The starting design is an antibody Fv that sits across one face of an HxlR-type helix-turn-helix protein from Pseudomonadota.

Target sequence: MLLILLENCPRRRIHKILDHKWNSMILYLLSQNPLRTGELQRCMPGISKKMLIQSLKELESYGLINRKVYEVIPPHVSYSLTDIGKKVVEPLFMLYEWADQNEEILDTIEKNMQKTK

Starting design: VH: DVQLQESGPSLVKPSQTLSLTCSVTGDSVTNYLWSWIRKFPGNRLEYMGYVYSARYSFYNPSLKSRISITRDTSKNQYYLDLNSVTTEDTATYYCANSLLTYWGQGTLVTVSA VL: DIVLTQSPATLSVTPGNSVSLSCRASQSVYELLHWYQQKSHESPRLLIKFVDRLESGIPSRFSGSGSGTDFTLSINSVETEDFGMYFCQQSKSKLFTFGGGTKLEIK

Modelled complex:
């Protein structure tokens, strides 16, 4: 079946939400446990603190994650999924499970990417 | 505070199914991942797997298709079923949350004829 | 599987002295390495997560260090309640694995 992908259709709307490089990975990690900023950063080698904070602010503004400040010394911040965030993360498990089972396909894709630079 | 408590038989015969229940208080089993771990005689710990939802679970490949981890959201419990047990499955079984921060007290299950 | 090798298997110490426990991974686990204490007839207790993050309620005499494949748990001025088993655990893989443990005992 051929479907038309109008600008405001559900497929383009969810794509816009998950388009940012780190958003789906942050949601996936938070589905497993509430995590502090530094713990999230350690789970994603290569993300800068600036990029992580930017992505966390964006996801919070979307209503996908909660931010909780703990009044201790030194103070720290923990993140968790909202109910909406939990629903959004469910299809990400399908994608990640497929990726885990298809490393040879990913290897081929990466090899082809290197050929085109 | 999250609390977990294992329950089930302490003695199971070879070839039977080992079935354990974890009762969770202080959080909902619909949140996060919920794990089973076992400790063999001799202090070797083995991660058995987790349940996330009715559609998504993970199982240690060494347990093959013998293992099933499921949940009941109305009772706030999750379960371990281990089929075709042998004496090598004798261990203390623990339920735990996703990052293994909170553990149950553990229950010793002996597999013996 | 990611194998975690702990050494020594047994460490005898007089209370008041300091000790270090080693955990070595068969491949890099980055900073996804955690430490547990287990006393006789008790469940494992999380001490340190993510190499060096002390869990709430754990005394400051415990500390952790390392990255990649080599990790250390340090106990400054061991107290009598510290005796028991210590395990490292990695969460880099969905299949969590544990070290074989180090038994800390009174000398």
């Amino acid at each position: 079946m051929l479907l038309i992908l109008l600008e405001n259709c559900p497929r383009r709307r969810i794509h816009k939400i998950l388009d940012h490089k780190w958003n789906s990975m942050i949601l996936y990690l938070l589905s497993q446990n509430p995590l502090r900023t530094g713990e999230l950063q350690r789970c994603m080698p290569g993300i800068s603190k600036k990029m992580l904070i930017q992505s966390l602010k964006e996801l919070e503004s979307y209503g996908l994650i909660n931010r909780k400040v703990y009044e201790v010394i030194p103070p720290h911040v923990s993140y968790s999924l909202t109910d909406i965030g939990k629903k959004v993360v469910e299809p990400l498990f399908m994608l990640y499970e497929w990726a885990d089972q298809n490393e040879e396909i990913l290897d081929t894709i990466e090899k082809n990417m290197q050929k085109t630079k | 505070d999250v609390q977990l408590q294992e329950s089930g038989p302490s003695l199971v015969k070879p070839s039977q199914t080992l079935s354990l229940t974890c009762s969770v208080t202080g959080d909902s089993v619909t949140n996060y991942l919920w794990s089973w771990i076992r400790k063999f005689p001799g202090n070797r710990l083995e991660y058995m797997g987790y349940v996330y939802s009715a559609r998504y679970s993970f199982y240690n490949p060494s347990l093959k298709s013998r293992i099933s981890i499921t949940r009941d959201t109305s009772k706030n419990q999750y379960y371990l079923d281990l089929n075709s047990v042998t004496t090598e499955d004798t261990a203390t079984y623990y339920c735990a949350n996703s990052l293994l921060t909170y553990w149950g007290q553990g229950t010793l299950v002996t597999v013996s004829a | 599987d990611i194998v975690l090798t702990q050494s020594p298997a047994t460490l005898s110490v007089t209370p008041g002295n300091s000790v270090s426990l080693s955990c070595r991974a068969s491949q890099s686990v980055y900073e996804l390495l955690h430490w547990y204490q287990q006393k006789s007839h008790e469940s494992p207790r999380l001490l340190i997560k993510f190499v060096d993050r002390l869990e709430s309620g754990i005394p400051s005499r415990f500390s952790g260090s390392g990255s990649g494949t080599d990790f250390t748990l340090s106990i400054n001025s061991v107290e009598t309640e510290d005796f028991g088993m210590y395990f490292c655990q990695q969460s880099k893989s969905k299949l969590f694995t544990f070290g074989g443990g180090t038994k800390l005992e009174i000398k």

Antibody residues are marked HC (heavy chain) or LC (light chain), and all others belong to the target. Numbering runs sequentially along each chain instead of following an antibody scheme. Every structure and binding outcome here is computed, and none is measured.

The HC loops cover Gln32, Asn33 and Pro34, along with a helix carrying Lys86, Glu90 and Phe93. The LC meets the patch around Glu39, Arg42 and Cys43 with aromatic packing and salt bridges. This design serves as the current lead until a candidate beats it.

## Candidate 1: CDR-H1 and CDR-L2

Q: HC Asn31 hydrogen-bonds to Lys86, HC Leu33 rests on Gln32 and Phe93, and LC Phe50 lies against Glu39, Arg42 and Cys43. What does HC Asn31Val/HC Leu33Thr/LC Phe50Tyr do?

A: It underperforms badly in silico. No reliable pose emerges, so the new contacts are unknown. Valine cannot supply asparagine's side-chain hydrogen bond, but any of these mutations could be responsible.

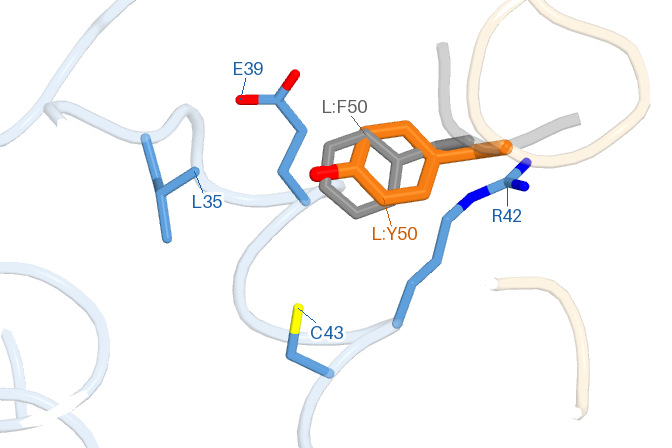
LC Phe50Tyr near Glu39, Arg42 and Cys43, with the old side chain gray, the new one orange and the target blue. These views use one predicted model apiece and draw its polar contacts as dashes; only those that persist from model to model count as bonds in the text.

## Candidate 2: Size and charge

Q: Besides HC Leu33 on Gln32 and Phe93, the current lead has HC Ser98 hydrogen-bonding to Gln32 and Asn33, and LC Arg53 near Arg36 and Arg42. How does HC Leu33Trp/HC Ser98Gly/LC Arg53Gln fare?

A: It outperforms the current lead in silico and replaces it. HC Trp33 keeps leucine's packing, hydrogen-bonds to Ser31 and pairs its backbone with Ser31 and Gln32. HC Gly98 holds Gln32 through its backbone, while LC Gln53 hydrogen-bonds to Glu39. Better anchoring and less repulsion between positive charges may both contribute.

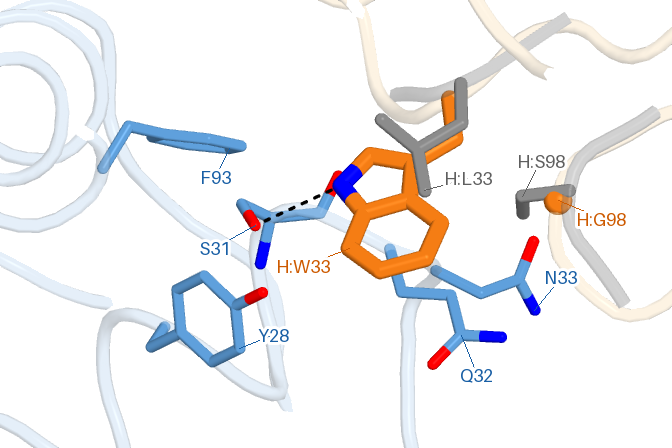
HC Leu33Trp/HC Ser98Gly beside Ser31, Gln32, Asn33 and Phe93.

## Candidate 3: Two tyrosines and a serine

Q: HC Tyr32 covers Gln32, Asn33 and Pro34, HC Tyr56 covers Glu90, Phe93 and Met94, and HC Ser57 has no lasting contact. What comes of HC Tyr32Gly/HC Tyr56Ala/HC Ser57Thr?

A: This candidate outperforms in silico, and all three mutations carry forward. HC Gly32 only grazes Ser31 and Gln32, HC Ala56 still meets Phe93, and HC Thr57 stays off the target. Lost packing does not explain a gain, though removing bulk may let the loops settle better.

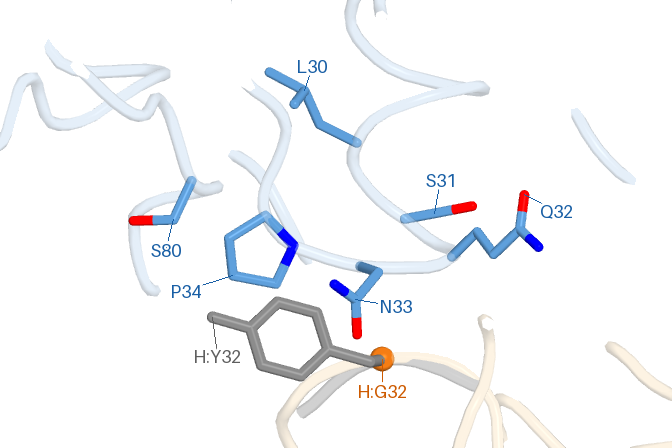
HC Tyr32Gly beside Ser31, Gln32, Asn33 and Pro34.

## Candidate 4: Another ring at HC 52

Q: HC Tyr52 now nestles against Ser31, Val89 and Phe93 and hydrogen-bonds to the Lys86 backbone. Does HC Tyr52Trp change anything?

A: It roughly ties the current lead in silico, so tyrosine stays. Tryptophan keeps the packing, extends it to Leu81 and Lys86, and hydrogen-bonds to Glu90 instead. Either large ring seems to suit this site.

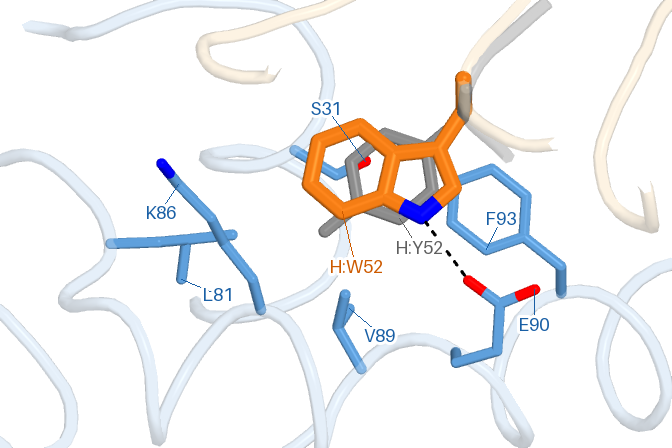
HC Tyr52Trp among Ser31, Leu81, Lys86, Val89, Glu90 and Phe93.

## Candidate 5: Both ends of the interface

Q: HC Asn31 and HC Tyr52 each hydrogen-bond to Lys86, and LC Lys49, in the framework, forms a salt bridge with Glu39. What about HC Asn31Trp/HC Tyr52Leu/LC Lys49Thr?

A: The result underperforms by a wide margin in silico. HC Trp31 lies on Lys86, Lys87 and Glu90 without the hydrogen bond, HC Leu52 reaches only Phe93, and LC Thr49 trades the salt bridge for a hydrogen bond. Each mutation gives something up, so the blame may be shared.

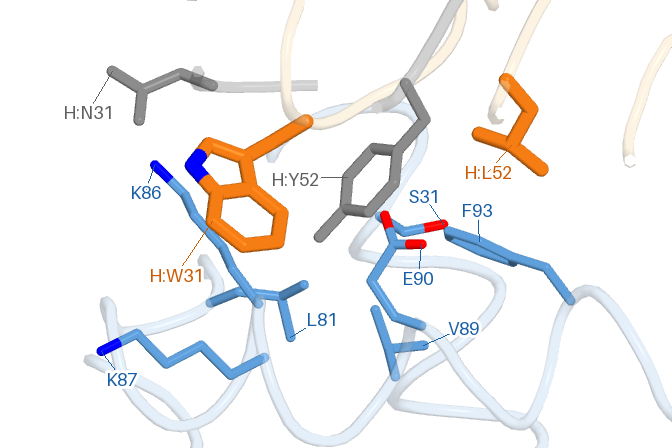
HC Asn31Trp/HC Tyr52Leu near Lys86, Val89, Glu90 and Phe93.

## Candidate 6: Aromatics and an acid

Q: HC Gly32 skims the target, HC Trp33 grips Ser31 and Gln32, and LC Gln53 hydrogen-bonds to Glu39. Where does HC Gly32Tyr/HC Trp33Phe/LC Gln53Glu land?

A: It underperforms in silico. HC Tyr32 covers Ser31 through Pro34, but HC Phe33 loses tryptophan's hydrogen bonds, and HC Gly98 and HC Leu99 let go of Gln32. LC Glu53 gains a salt bridge to Arg36 while sitting near the like-charged Glu39. The added contacts apparently fail to cover these costs.

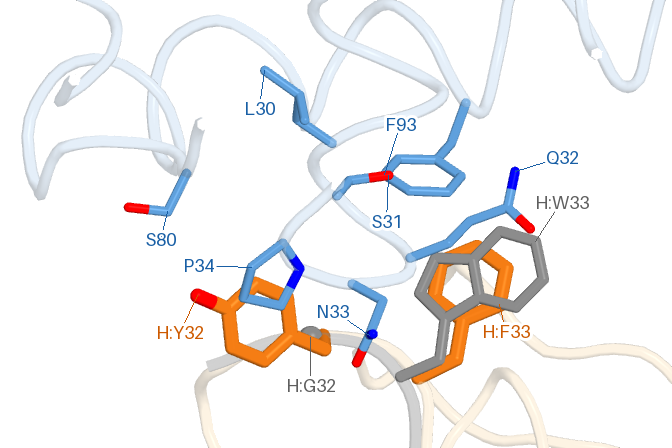
HC Gly32Tyr/HC Trp33Phe beside Ser31, Gln32, Asn33, Pro34 and Phe93.

## Candidate 7: Arginine at HC 34

Q: HC Trp34, in CDR-H1, has no steady contact with the target. Does HC Trp34Arg matter?

A: In silico it outperforms the current lead and takes over. The arginine makes no steady contact either, but HC Thr30 gains a hydrogen bond to Lys86 and HC Trp33 leaves Phe93. The effect is probably indirect, through the shape of the loop.

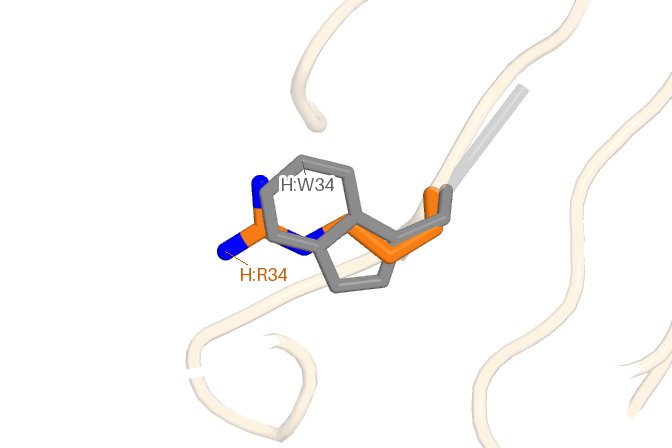
HC Trp34Arg, with no target residue close enough to draw.

## Candidate 8: Three starting residues

Q: HC Gly32 brushes Ser31 through Asn33, HC Ala56 touches Phe93, and LC Gln53 engages Glu39. What happens when HC Gly32Tyr/HC Ala56Tyr/LC Gln53Arg restores the originals?

A: The candidate underperforms heavily in silico. The tyrosines regain much of their packing, but hydrogen bonds vanish from HC Thr30 to Lys86, HC Trp33 to Gln32 and HC Ser53 to Glu90. LC Arg53 again sits near Arg36 and Arg42. Crowding and repulsion are both plausible, and this candidate cannot separate them.

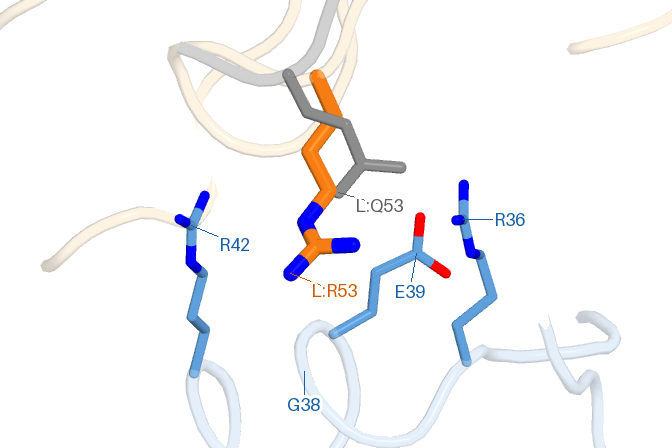
LC Gln53Arg near Arg36, Gly38, Glu39 and Arg42.

## Candidate 9: Aspartate at HC 50

Q: HC Tyr50 leans on Phe93. What is the effect of HC Tyr50Asp?

A: On its own, this mutation underperforms sharply in silico. Aspartate makes no lasting contact, HC Trp33 loses its backbone pairing, and HC Thr30 releases Lys86. A short, charged side chain is a poor partner for Phe93, and the tyrosine may also help position CDR-H1.

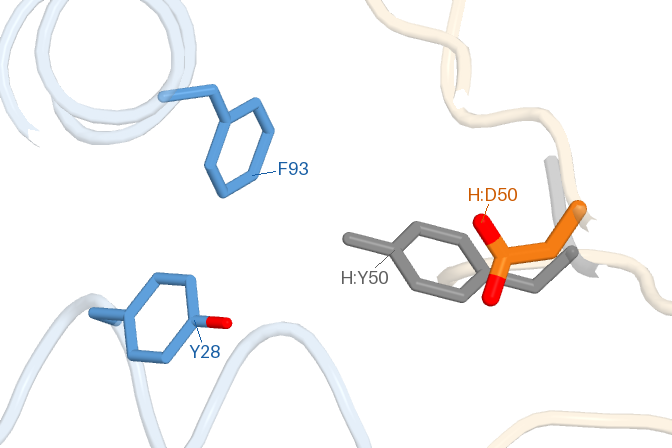
HC Tyr50Asp near Tyr28 and Phe93.

## Candidate 10: Aliphatic side chains

Q: HC Trp33 hydrogen-bonds to Ser31, HC Tyr52 spans Ser31, Val89 and Phe93, and HC Leu99 covers Gln32, Asn33 and Leu35. How does HC Trp33Met/HC Tyr52Leu/HC Leu99Met compare?

A: It underperforms the current lead by a long way in silico. HC Met33 keeps Gln32 but loses Ser31, and HC Leu52 again meets only Phe93. HC Met99 gains a backbone hydrogen bond to Asn33 but leaves Gln32. Losing both rings around Ser31 is a likely cause, though no mutation is isolated.

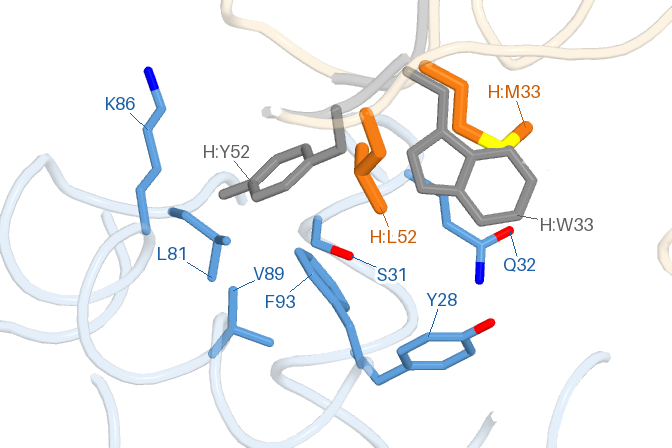
HC Trp33Met/HC Tyr52Leu near Ser31, Gln32, Val89 and Phe93.

## Candidate 11: Phenylalanine at HC 33

Q: HC Trp33 pairs its backbone with Ser31 and Gln32, and its side chain hydrogen-bonds to Ser31. What does HC Trp33Phe do alone?

A: Phenylalanine underperforms tryptophan in silico. It keeps the backbone pairing and rests on Ser31, Gln32 and Phe93, but the side-chain hydrogen bond disappears, and HC Tyr50 leaves Phe93. This suggests that tryptophan's ring NH matters, since phenylalanine has no such donor.

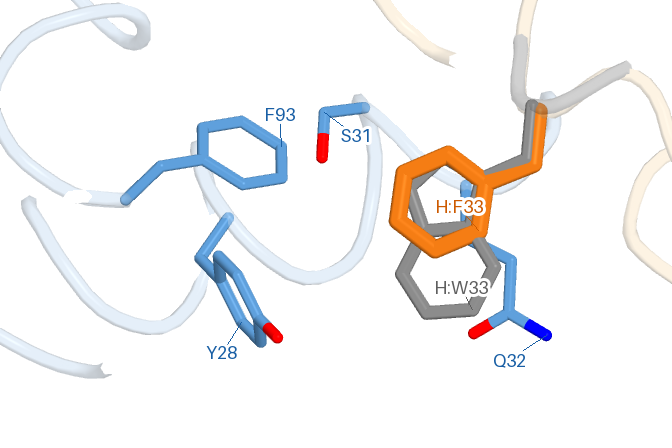
HC Trp33Phe beside Tyr28, Ser31, Gln32 and Phe93.

## Candidate 12: Lysine at HC 55

Q: HC Arg55 has only glancing contact with Glu90. Does HC Arg55Lys make a difference?

A: The two run about level in silico, and arginine stays. Lysine lies against Glu90 without forming a salt bridge. Either positive side chain seems acceptable at this edge.

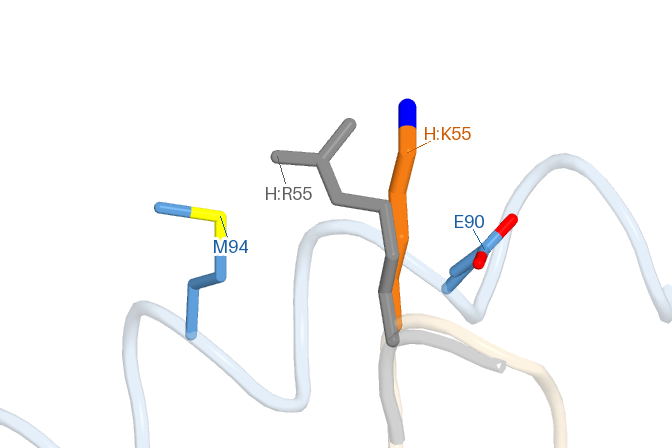
HC Arg55Lys near Glu90 and Met94.

## Candidate 13: Alanine at LC 51

Q: LC Val51, in CDR-L2, makes no lasting target contact. What follows from LC Val51Ala?

A: Performance in silico is essentially unchanged, and the current lead keeps valine. Alanine also stays off the target, and the loop appears to tolerate the smaller side chain.

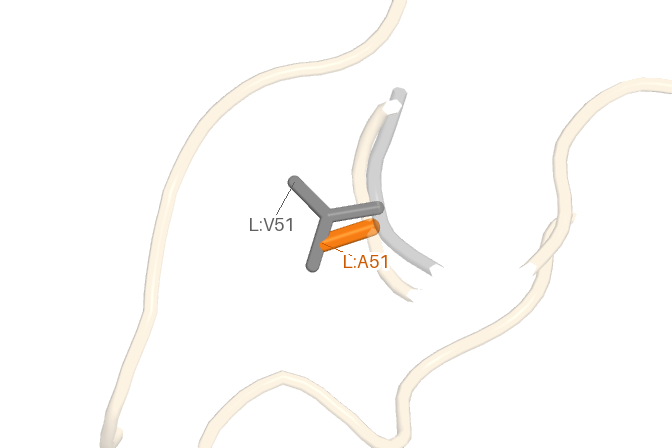
LC Val51Ala, with no target residue near enough to show.

## Candidate 14: Serine at HC 52

Q: HC Tyr52 offers a ring to Ser31, Val89 and Phe93 and a hydrogen bond to the Lys86 backbone. How does HC Tyr52Ser do?

A: It underperforms severely in silico. Serine touches only Phe93. HC Ala54 picks up Glu90 and Phe93, but HC Tyr50 and HC Ser53 lose their contacts. A hydroxyl without the ring probably cannot reach across the site.

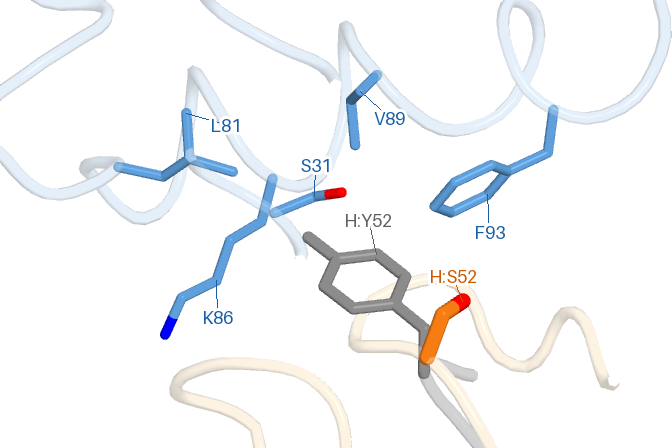
HC Tyr52Ser near Ser31, Lys86, Val89 and Phe93.

## Candidate 15: Glutamate at HC 52

Q: With tyrosine still spanning Ser31, Lys86, Val89 and Phe93, what does HC Tyr52Glu bring?

A: Glutamate also underperforms greatly in silico. It meets only Phe93, forms no salt bridge with Lys86, and HC Trp33 loses its hydrogen bonds to Ser31. Small, aliphatic and acidic residues have all failed to fill this site, which points to a need for a large ring.

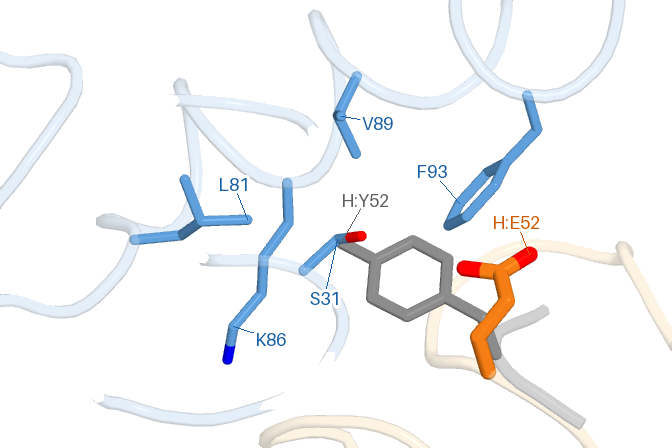
HC Tyr52Glu near Ser31, Lys86, Val89 and Phe93.

## Candidate 16: CDR-H2, CDR-H3 and the framework

Q: HC Tyr50 touches Phe93, the HC Gly98 backbone hydrogen-bonds to Gln32, and LC Lys49 pairs with Glu39. What is the outcome of HC Tyr50Met/HC Gly98Leu/LC Lys49Arg?

A: It underperforms drastically in silico, with no pose certain enough to read contacts from. Losing the HC 50 ring or crowding HC 98 could explain this, but the cause is unresolved.

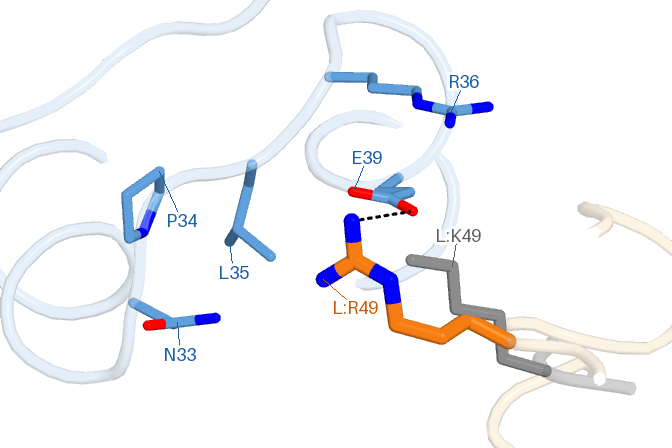
LC Lys49Arg near Asn33, Leu35, Arg36 and Glu39.

## What the target wants

Candidate 7 is the best design. It carries HC Tyr32Gly/Leu33Trp/Trp34Arg/Tyr56Ala/Ser57Thr/Ser98Gly and LC Arg53Gln. It far outperforms the starting design in silico, with moderate confidence in the predicted interface.

Final design: VH: DVQLQESGPSLVKPSQTLSLTCSVTGDSVTNGWRSWIRKFPGNRLEYMGYVYSARATFYNPSLKSRISITRDTSKNQYYLDLNSVTTEDTATYYCANGLLTYWGQGTLVTVSA VL: DIVLTQSPATLSVTPGNSVSLSCRASQSVYELLHWYQQKSHESPRLLIKFVDQLESGIPSRFSGSGSGTDFTLSINSVETEDFGMYFCQQSKSKLFTFGGGTKLEIK

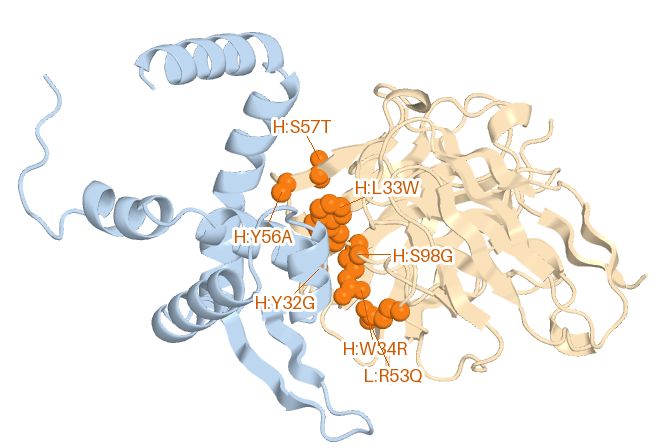
The final complex, with the target pale blue, the antibody pale orange and the mutated side chains as orange spheres.

The predictions favor an aromatic core on the HC: tryptophan at HC 33 to hydrogen-bond with Ser31, tyrosine at HC 50 against Phe93, and tyrosine or tryptophan at HC 52 to span Ser31, Val89 and Phe93. Around that core, HC Thr30 and HC Asn31 hold Lys86, HC Ser53 holds Glu90, and CDR-H3 engages Gln32, Asn33 and Leu35. Small residues at HC 32, 56 and 98 appear favorable, though they are tested only in combinations. Arginine at HC 34 seems to help indirectly.

On the LC, the modelled interface pairs opposite charges: LC Lys49 with Glu39, LC Glu31 and LC Asp52 with Arg42, and LC Lys94 with Glu97 and Asp100. LC Phe50 packs over Glu39, Arg42 and Cys43. Neutral glutamine appears to suit LC 53, which has both positive and negative target residues nearby.

The predictions argue against stripping the rings from HC 50 or 52, giving up the hydrogen-bond donor at HC 33, and, less certainly, placing a charge at LC 53 or bulk at HC 32 and 56.